Biochemist: The target is a DUF4188 domain-containing protein from Pseudonocardia: MTTRPGTRPAAGDICVAVVRSALGTTRLFVSGAFARPAGLIGRRLRSDDGSRSTVFRETALRGRPPSDPVVLVVRFRLRWVGRSRWAHAVFRATCGLSTPLFAGFPGFVTKLWLADPWTGVYRGVYEWDGAERAEWYAARLTRVLALVSVRGSISHVVVEGLDRGRFVDGGLPLPGGTPSERRAS

The starting design is a 63-residue minibinder: QDRFSRKEQFEFAREVYNAALTLLKRVEKAKEDGDEEEEEEIEDELIEAILRIMIRHIASALR

Folding the sequences together gives this model.
């Protein structure tokens, strides 16, 4: 897929993208394409800033491994909820509602949903088929997260040429995503 | 664990789809007119609509 040089994502692309993802997700539900894995729930993953996050949900599509696997790691902290354990528990229990906003996009394979209860930071560890698709999604996700996240808390990294197994089973730290401290080193 | 069933996610998806559809005509006109400021306003309006739909589902589930 070719993107035009110098063009910011067109504002109307989000409307089309949302329509496309909602339709795609509905088709996936009807066809039984969602796997229901639970083996990684409770798993703790390290980030390159030294923090740890716990997997609390997994979303996965059935099928063969991607031909051009990449891992997208998104980090954010929710605005307004502060340290409220109740508010964070409500978020974790309800965030799955957002599945139609990503699962129907081309190239989505899996998502691990992570929480760090110490810091209140959330991470999404996605597998995508193709870096261009992952970046396309990340740009739009950032616009949505900006309305609900602490200012400056949103970051993402796309790691090419590997799948999530390098982080889950291989011990590679998740890119931490605090742009000013860990990544500047 | 997950508060929402597949049925509820489907209902959410349909409502979001309808919200996006109601804005597509305005987006097309804004693009024809070269009105980038209107395009951004429409995008913000959609994002806010998605948030309102999400909050309504969450509030209903908590009652």
């Amino acid at each position: 897929m070719t993107t035009r040089p110098g063009t910011r994502p067109a504002a109307g692309d989000i409307c089309v993208a949302v329509v496309r993802s909602a339709l795609g997700t509905t088709r996936l539900f009807v066809s039984g394409a969602f796997a229901r894995p639970a083996g990684l729930i409770g798993r703790r993953l390290r980030s390159d800033d030294g923090s740890r996050s716990t997997v609390f949900r997994e979303t996965a599509l059935r099928g063969r491994p991607p031909s051009d696997p990449v891992v997208l790691v998104v980090r954010f902290r929710l605005r307004w909820v502060g340290r409220s354990r109740w508010a964070h528990a409500v978020f974790r229990a309800t965030c799955g509602l957002s599945t139609p906003l990503f699962a129907g996009f081309p190239g989505f394979v899996t998502k691990l949903w992570l929480a760090d209860p110490w810091t209140g930071v959330y991470r999404g560890v996605y597998e995508w088929d193709g870096a261009e698709r992952a970046e396309w999604y990340a740009a739009r996700l950032t616009r949505v997260l900006a309305l609900v996240s602490v200012r400056g808390s949103i970051s993402h990294v796309v790691v090419e040429g590997l799948d999530r197994g390098r982080f889950v089973d291989g011990g590679l730290p998740l890119p931490g995503g605090t742009p000013s401290e860990r990544r500047a080193s | 664990q997950d508060r929402f069933s597949r049925k509820e996610q489907f209902e959410f998806a349909r409502e979001v789809y309808n919200a996006a559809l109601t804005l597509l005509k305005r987006v097309e006109k804004a693009k024809e007119d070269g009105d980038e400021e209107e395009e951004e306003e429409i995008e913000d309006e959609l994002i806010e609509a998605i948030l309102r739909i999400m909050i309504r589902h969450i509030a209903s589930a908590l009652r």

Where do they meet?

Structural biologist: The binder's two helices lie across a largely hydrophobic, helical surface that includes target Ile14, Val18, Phe29, Leu97 and Leu101. Target Arg57 and Arg143 offer positive charges, and the loop around Gly12 exposes backbone. Every structure and binding outcome here is computed, not measured.

Biochemist: The first round is Gln9His, in the binder's first helix, where glutamine rests against target Phe29. Is it expected to enhance or reduce affinity?

Structural biologist: Neither, so the starting design remains the current lead. Histidine keeps Phe29 and reaches target Gly96, while binder Met54 loses target Leu97, perhaps an even trade.

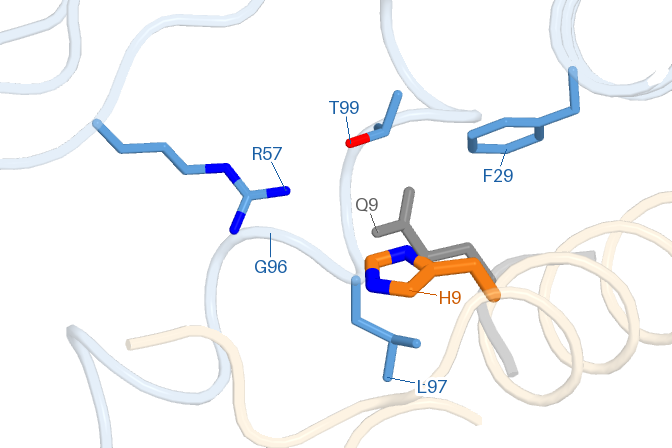
Gln9His near target Phe29 and Gly96, with the old side chain gray, the new one orange and target residues blue. Each close-up shows one of several predicted models, with close polar atoms joined by dashes; the text follows the consensus of the predictions, so the two can differ.

Biochemist: Glu39Ala shortens a second-helix residue that touches target Ala11. Is the variant predicted to improve binding?

Structural biologist: Yes, and it becomes the current lead. Alanine makes no lasting target contact, so contacts don't explain the gain. It may help to remove an unpaired charge from an acidic stretch, and alanine favors helices.

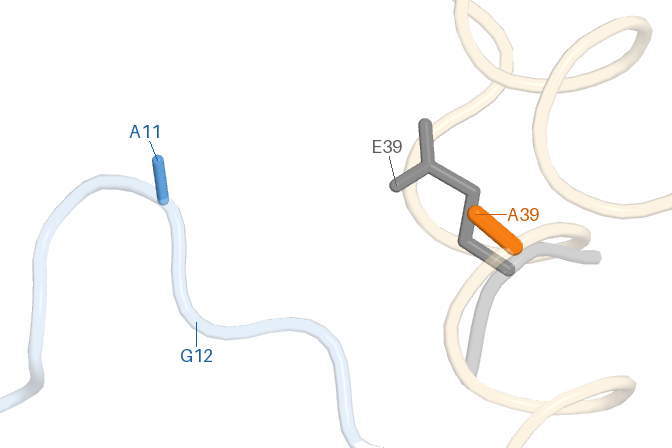
Glu39Ala beside target Ala11 and Gly12.

Biochemist: In Asp44Glu/Leu46Phe, the old aspartate forms a salt bridge with target Arg143, and the leucine sits against target Ile14, Cys15 and Val18. Which way does predicted binding move?

Structural biologist: Upward, and both edits join the current lead. Glu44 only grazes Arg143 in this model, while Phe46 keeps the leucine's partners. The larger ring may fill that hydrophobic patch better, though neither edit is tested alone.

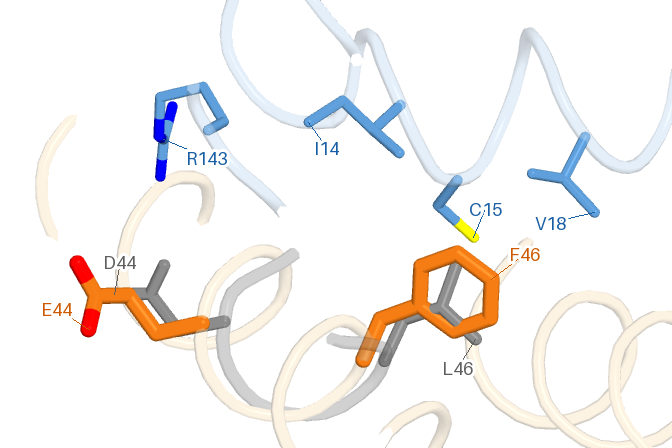
Asp44Glu/Leu46Phe with target Ile14, Cys15, Val18 and Arg143.

Biochemist: Phe10Leu/Val16Ala changes the first helix. In the current lead, Phe10 touches target Thr25, Phe29, Phe34 and Pro100, and Val16 touches target Leu101. Should affinity rise or fall?

Structural biologist: It is expected to rise, and both edits are carried forward. Leu10 lies against target Thr26 and Phe29, and Ala16 just brushes target Val18. Binder Arg6 and Gln9 regain Phe29, and Phe12 regains Pro100. The smaller pair may let the helix settle more comfortably.

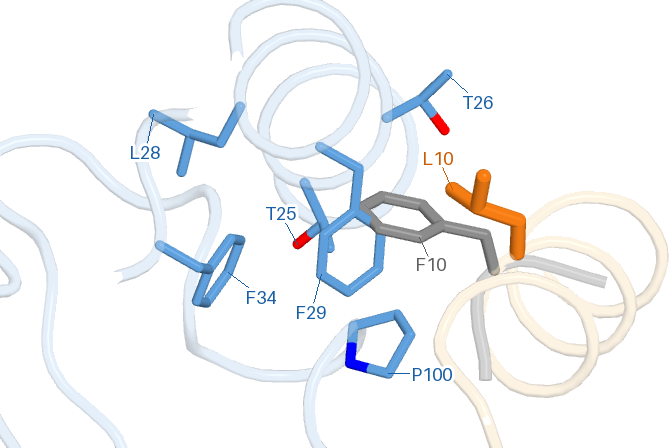
Phe10Leu among target Thr25, Thr26, Phe29, Phe34 and Pro100.

Biochemist: What about Gln1Met/Glu43Asp? Gln1 only skims the target. Glu43 hydrogen-bonds to the target backbone from Gly12 through Cys15 and forms a salt bridge with target Arg143. Is this a predicted improvement?

Structural biologist: No, a regression, so the current lead stays. Met1 remains peripheral. Asp43 keeps the salt bridge but loses the Cys15 hydrogen bond, and binder Ala20, Leu21 and Leu24 each give up a contact. Aspartate may be too short to reach without shifting the binder, though Met1 could contribute.

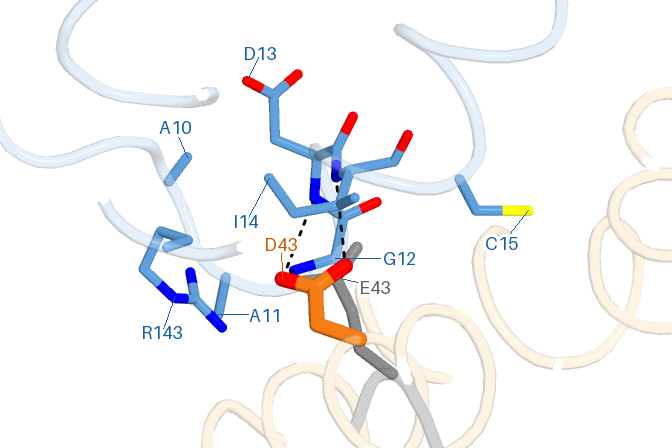
Glu43Asp beside target Gly12 through Cys15 and Arg143.

Biochemist: Glu43Arg/Leu62Val replaces that same glutamate, along with a leucine that touches target Val90. Where does modelled binding go?

Structural biologist: Sharply downward, and both edits are dropped. The prediction cannot place the binder reliably, so there are no new contacts to read. Arginine would plausibly repel Arg143 and cannot accept hydrogen bonds from backbone amides, but the valine's share is unknown.

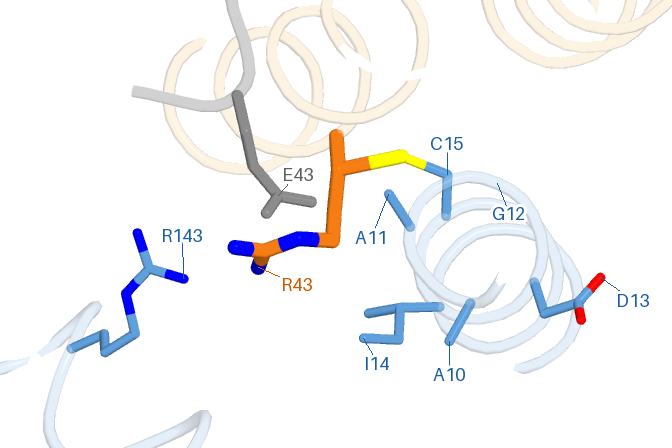
Glu43Arg with target Gly12 through Cys15 and Arg143.

Biochemist: In Arg6Ala/Gln9Tyr, both old residues touch target Phe29, and Arg6 also hydrogen-bonds to its backbone. Is the pair expected to strengthen or weaken binding?

Structural biologist: To weaken it, leaving the current lead unchanged. Ala6 still touches Phe29 but loses the hydrogen bond. Tyr9 adds target Gly96 and Leu97 and hydrogen-bonds to target Arg57, while binder Asp2 loses close contact with Arg57. Tyrosine may disturb that corner despite its extra contacts, but the edits can't be separated.

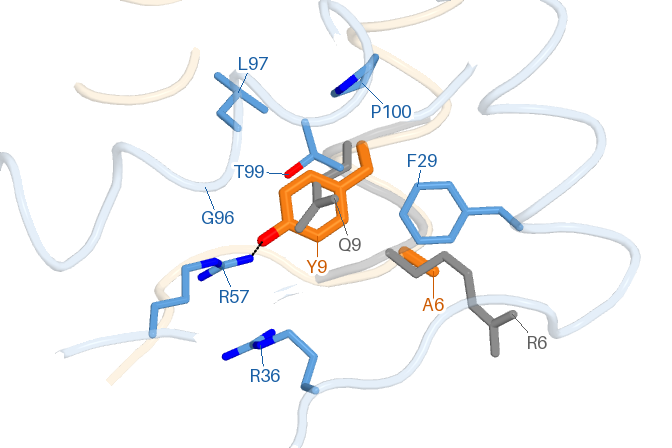
Arg6Ala/Gln9Tyr near target Phe29, Arg57, Gly96 and Leu97.

Biochemist: Take Phe12Leu/Ile58Thr. Phe12 nestles against target Leu97, Pro100 and Leu101, and Ile58 meets target Thr94. Do the predictions show an improvement?

Structural biologist: No, a large regression, and neither edit is kept. Leu12 no longer reaches Leu101. Thr58 hydrogen-bonds to Thr94 and touches target Ala93, but binder Arg3 loses its backbone hydrogen bond to Ala93. A new polar contact probably cannot make up for less hydrophobic bulk at these positions.

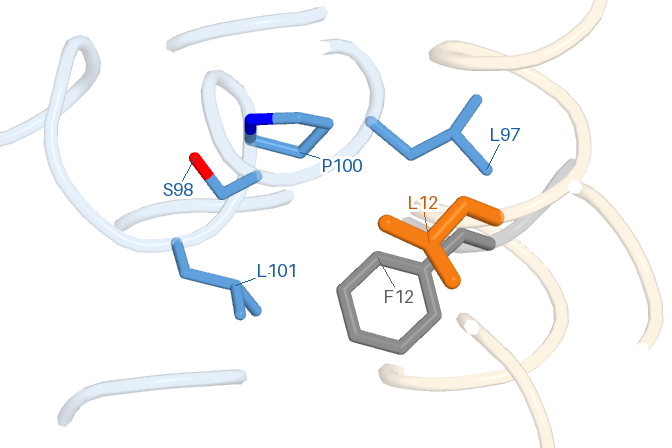
Phe12Leu against target Leu97, Pro100 and Leu101.

Biochemist: Phe4Asn/Glu43Met changes a loop residue lying on target Thr94 and Leu97, plus the glutamate that binds the target backbone and Arg143. Which direction does predicted binding take?

Structural biologist: Steeply downward, so the current lead holds. Asn4 finds no stable partner, and neighboring Asp2 and Arg3 lose their salt bridge and backbone hydrogen bond, respectively. Met43 touches target Ala11 and Ile14 but makes none of glutamate's polar interactions. The binder seems to loosen at both ends of the site.

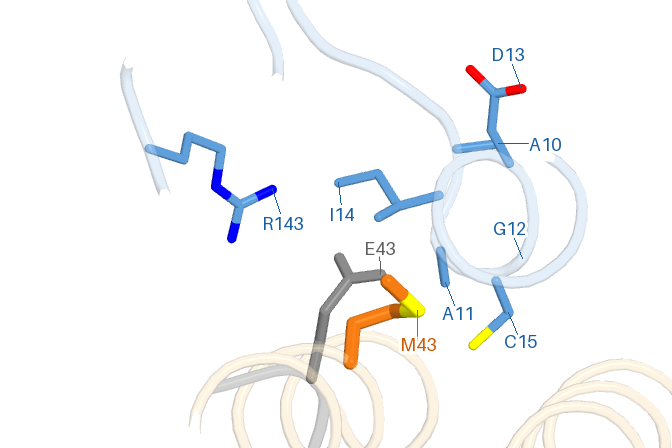
Glu43Met near target Ala11, Ile14 and Arg143.

Biochemist: Glu43Thr changes that glutamate alone, with its backbone hydrogen bonds and salt bridge. Is it expected to raise or lower affinity?

Structural biologist: To lower it, and it is set aside. Threonine hydrogen-bonds only to target Gly12, touches Ile14 and loses Arg143. This isolates position 43 and suggests that a long, negatively charged side chain suits the backbone amides at the start of the target's helix.

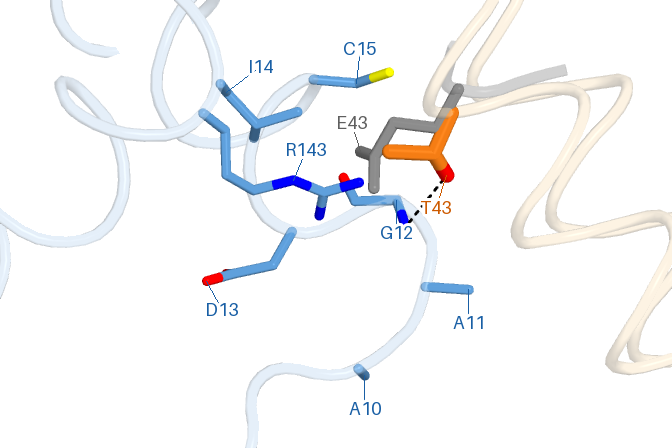
Glu43Thr beside target Gly12, Ile14 and Arg143.

Biochemist: Leu21Lys puts a charge where leucine touches target Val19. Is binding predicted to improve?

Structural biologist: No, it is neither better nor worse, and the current lead keeps leucine. Lysine makes only glancing contact with Val19, which suggests that this contact contributes little.

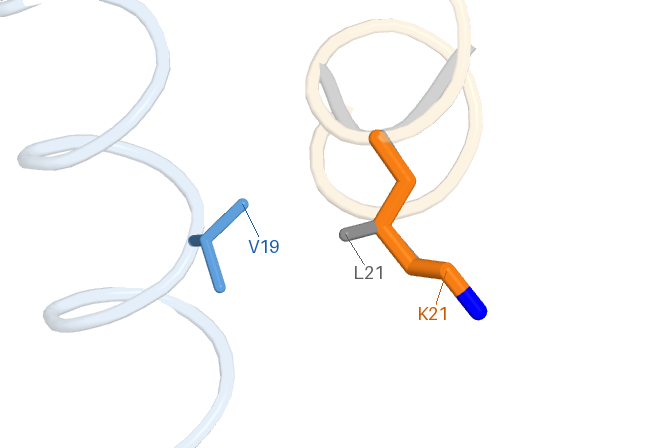
Leu21Lys next to target Val19.

Biochemist: Arg6Glu reverses the charge of the residue that touches target Phe29 and hydrogen-bonds to its backbone. Which way does computed binding move?

Structural biologist: It stays flat, so Arg6 remains. Glutamate keeps the Phe29 contact without the hydrogen bond. That bond therefore looks dispensable, and its loss alone is unlikely to explain Arg6Ala/Gln9Tyr.

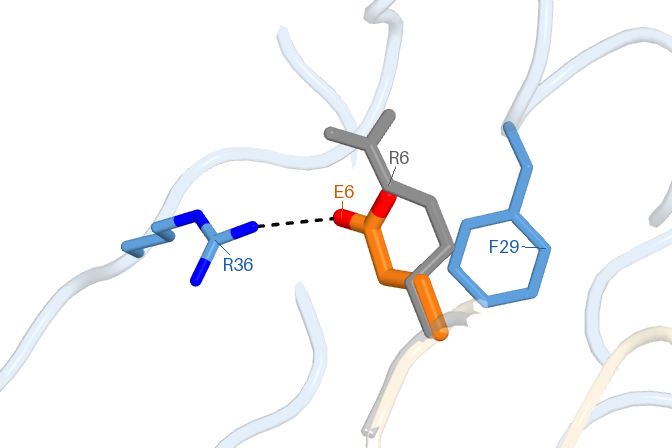
Arg6Glu near target Phe29 and Arg36.

Biochemist: In Arg3Ile/Leu10Lys, Arg3 touches target Ala93 and Thr94, with a backbone-to-backbone hydrogen bond to Ala93. Leu10 touches target Thr26 and Phe29. Is affinity expected to grow or shrink?

Structural biologist: To shrink, and the current lead is unchanged. Ile3 preserves those contacts, including the hydrogen bond, which needs no particular side chain. Lys10 keeps Phe29 but loses Thr26. A charge on that patch is the likelier cause, although it isn't isolated.

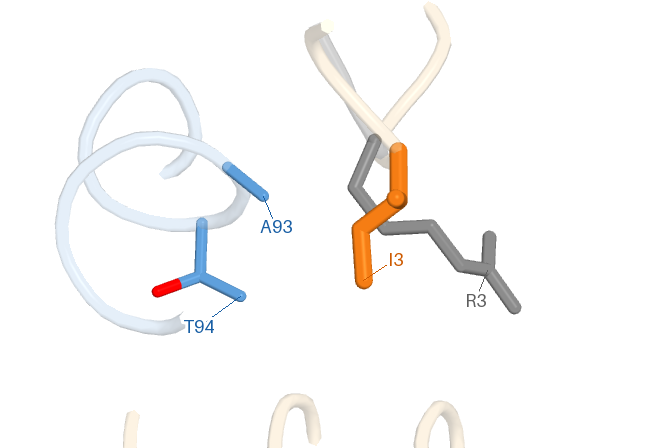
Arg3Ile beside target Ala93 and Thr94.

Biochemist: Tyr17Phe/Ile58Leu alters a ring lying on target Val19 and Leu23, and the isoleucine on target Thr94. Does the variant improve predicted binding?

Structural biologist: No, it regresses and is not kept. Phe17 holds the same partners, and Leu58 adds target Val90 and Ala93. However, binder Arg3 loses its hydrogen bond to Ala93, as it does in the variant with Thr58. Isoleucine's shape may help seat the binder's loop, though the missing tyrosine hydroxyl could also matter.

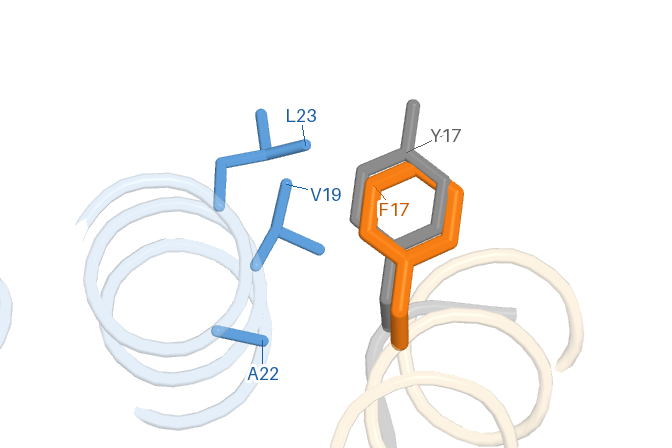
Tyr17Phe with target Val19, Ala22 and Leu23.

Biochemist: Phe12Tyr/Ala20Gln changes the ring on target Leu97, Pro100 and Leu101, and an alanine against target Cys15 and Val18. Where does predicted binding head?

Structural biologist: Far downward, so neither edit is adopted. No reliable bound arrangement emerges. A hydroxyl may be poorly tolerated in the hydrophobic patch, or glutamine may not fit where alanine does, and either could be responsible.

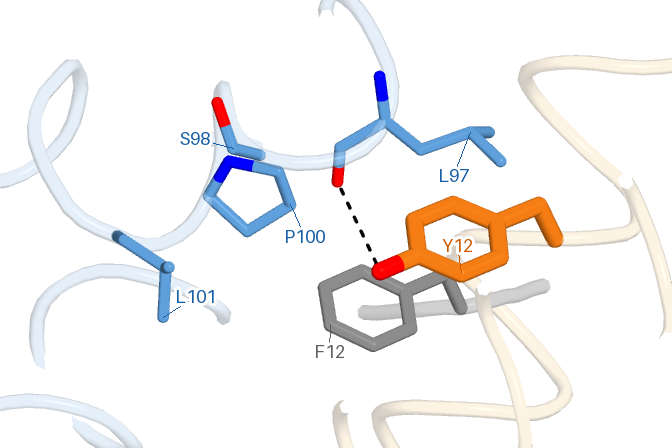
Phe12Tyr among target Leu97, Pro100 and Leu101.

Biochemist: Which design is best overall?

Structural biologist: The current lead from round four, carrying Phe10Leu/Val16Ala/Glu39Ala/Asp44Glu/Leu46Phe. It is predicted to bind far better than the start, with a confidently modelled interface in which Glu44 does form a salt bridge with target Arg143. Its sequence is: QDRFSRKEQLEFAREAYNAALTLLKRVEKAKEDGDEEEAEEIEEEFIEAILRIMIRHIASALR

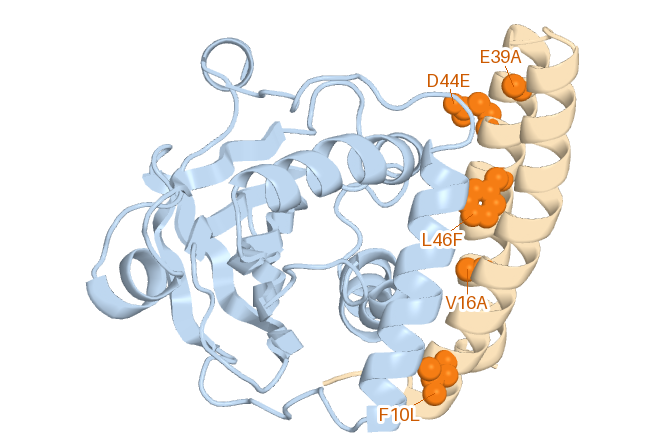
The final complex, with the target pale blue, the binder pale orange and side chains that differ from the start as orange spheres.

Biochemist: So what does this target want from a binder?

Structural biologist: The predictions favor glutamate at binder position 43, reaching both the target backbone from Gly12 through Cys15 and Arg143. They also favor hydrophobic coverage, with binder Phe46 on target Ile14, Cys15 and Val18, Phe12 on Leu97, Pro100 and Leu101, and Leu10 on Thr26 and Phe29. Binder Phe4 and Ile58 cover target Thr94, beside the backbone hydrogen bond from binder position 3 to target Ala93. Alanine suits binder positions 16, 20 and 39, while 6 and 21 tolerate the charge changes tried.

The predictions argue against shortening, neutralizing or reversing the charge of Glu43. They also disfavor polar side chains at binder positions 4, 10, 12 and 58, and added bulk at 20, though that evidence comes from paired edits. Extra contacts appear to be worth little when they come at the cost of existing ones.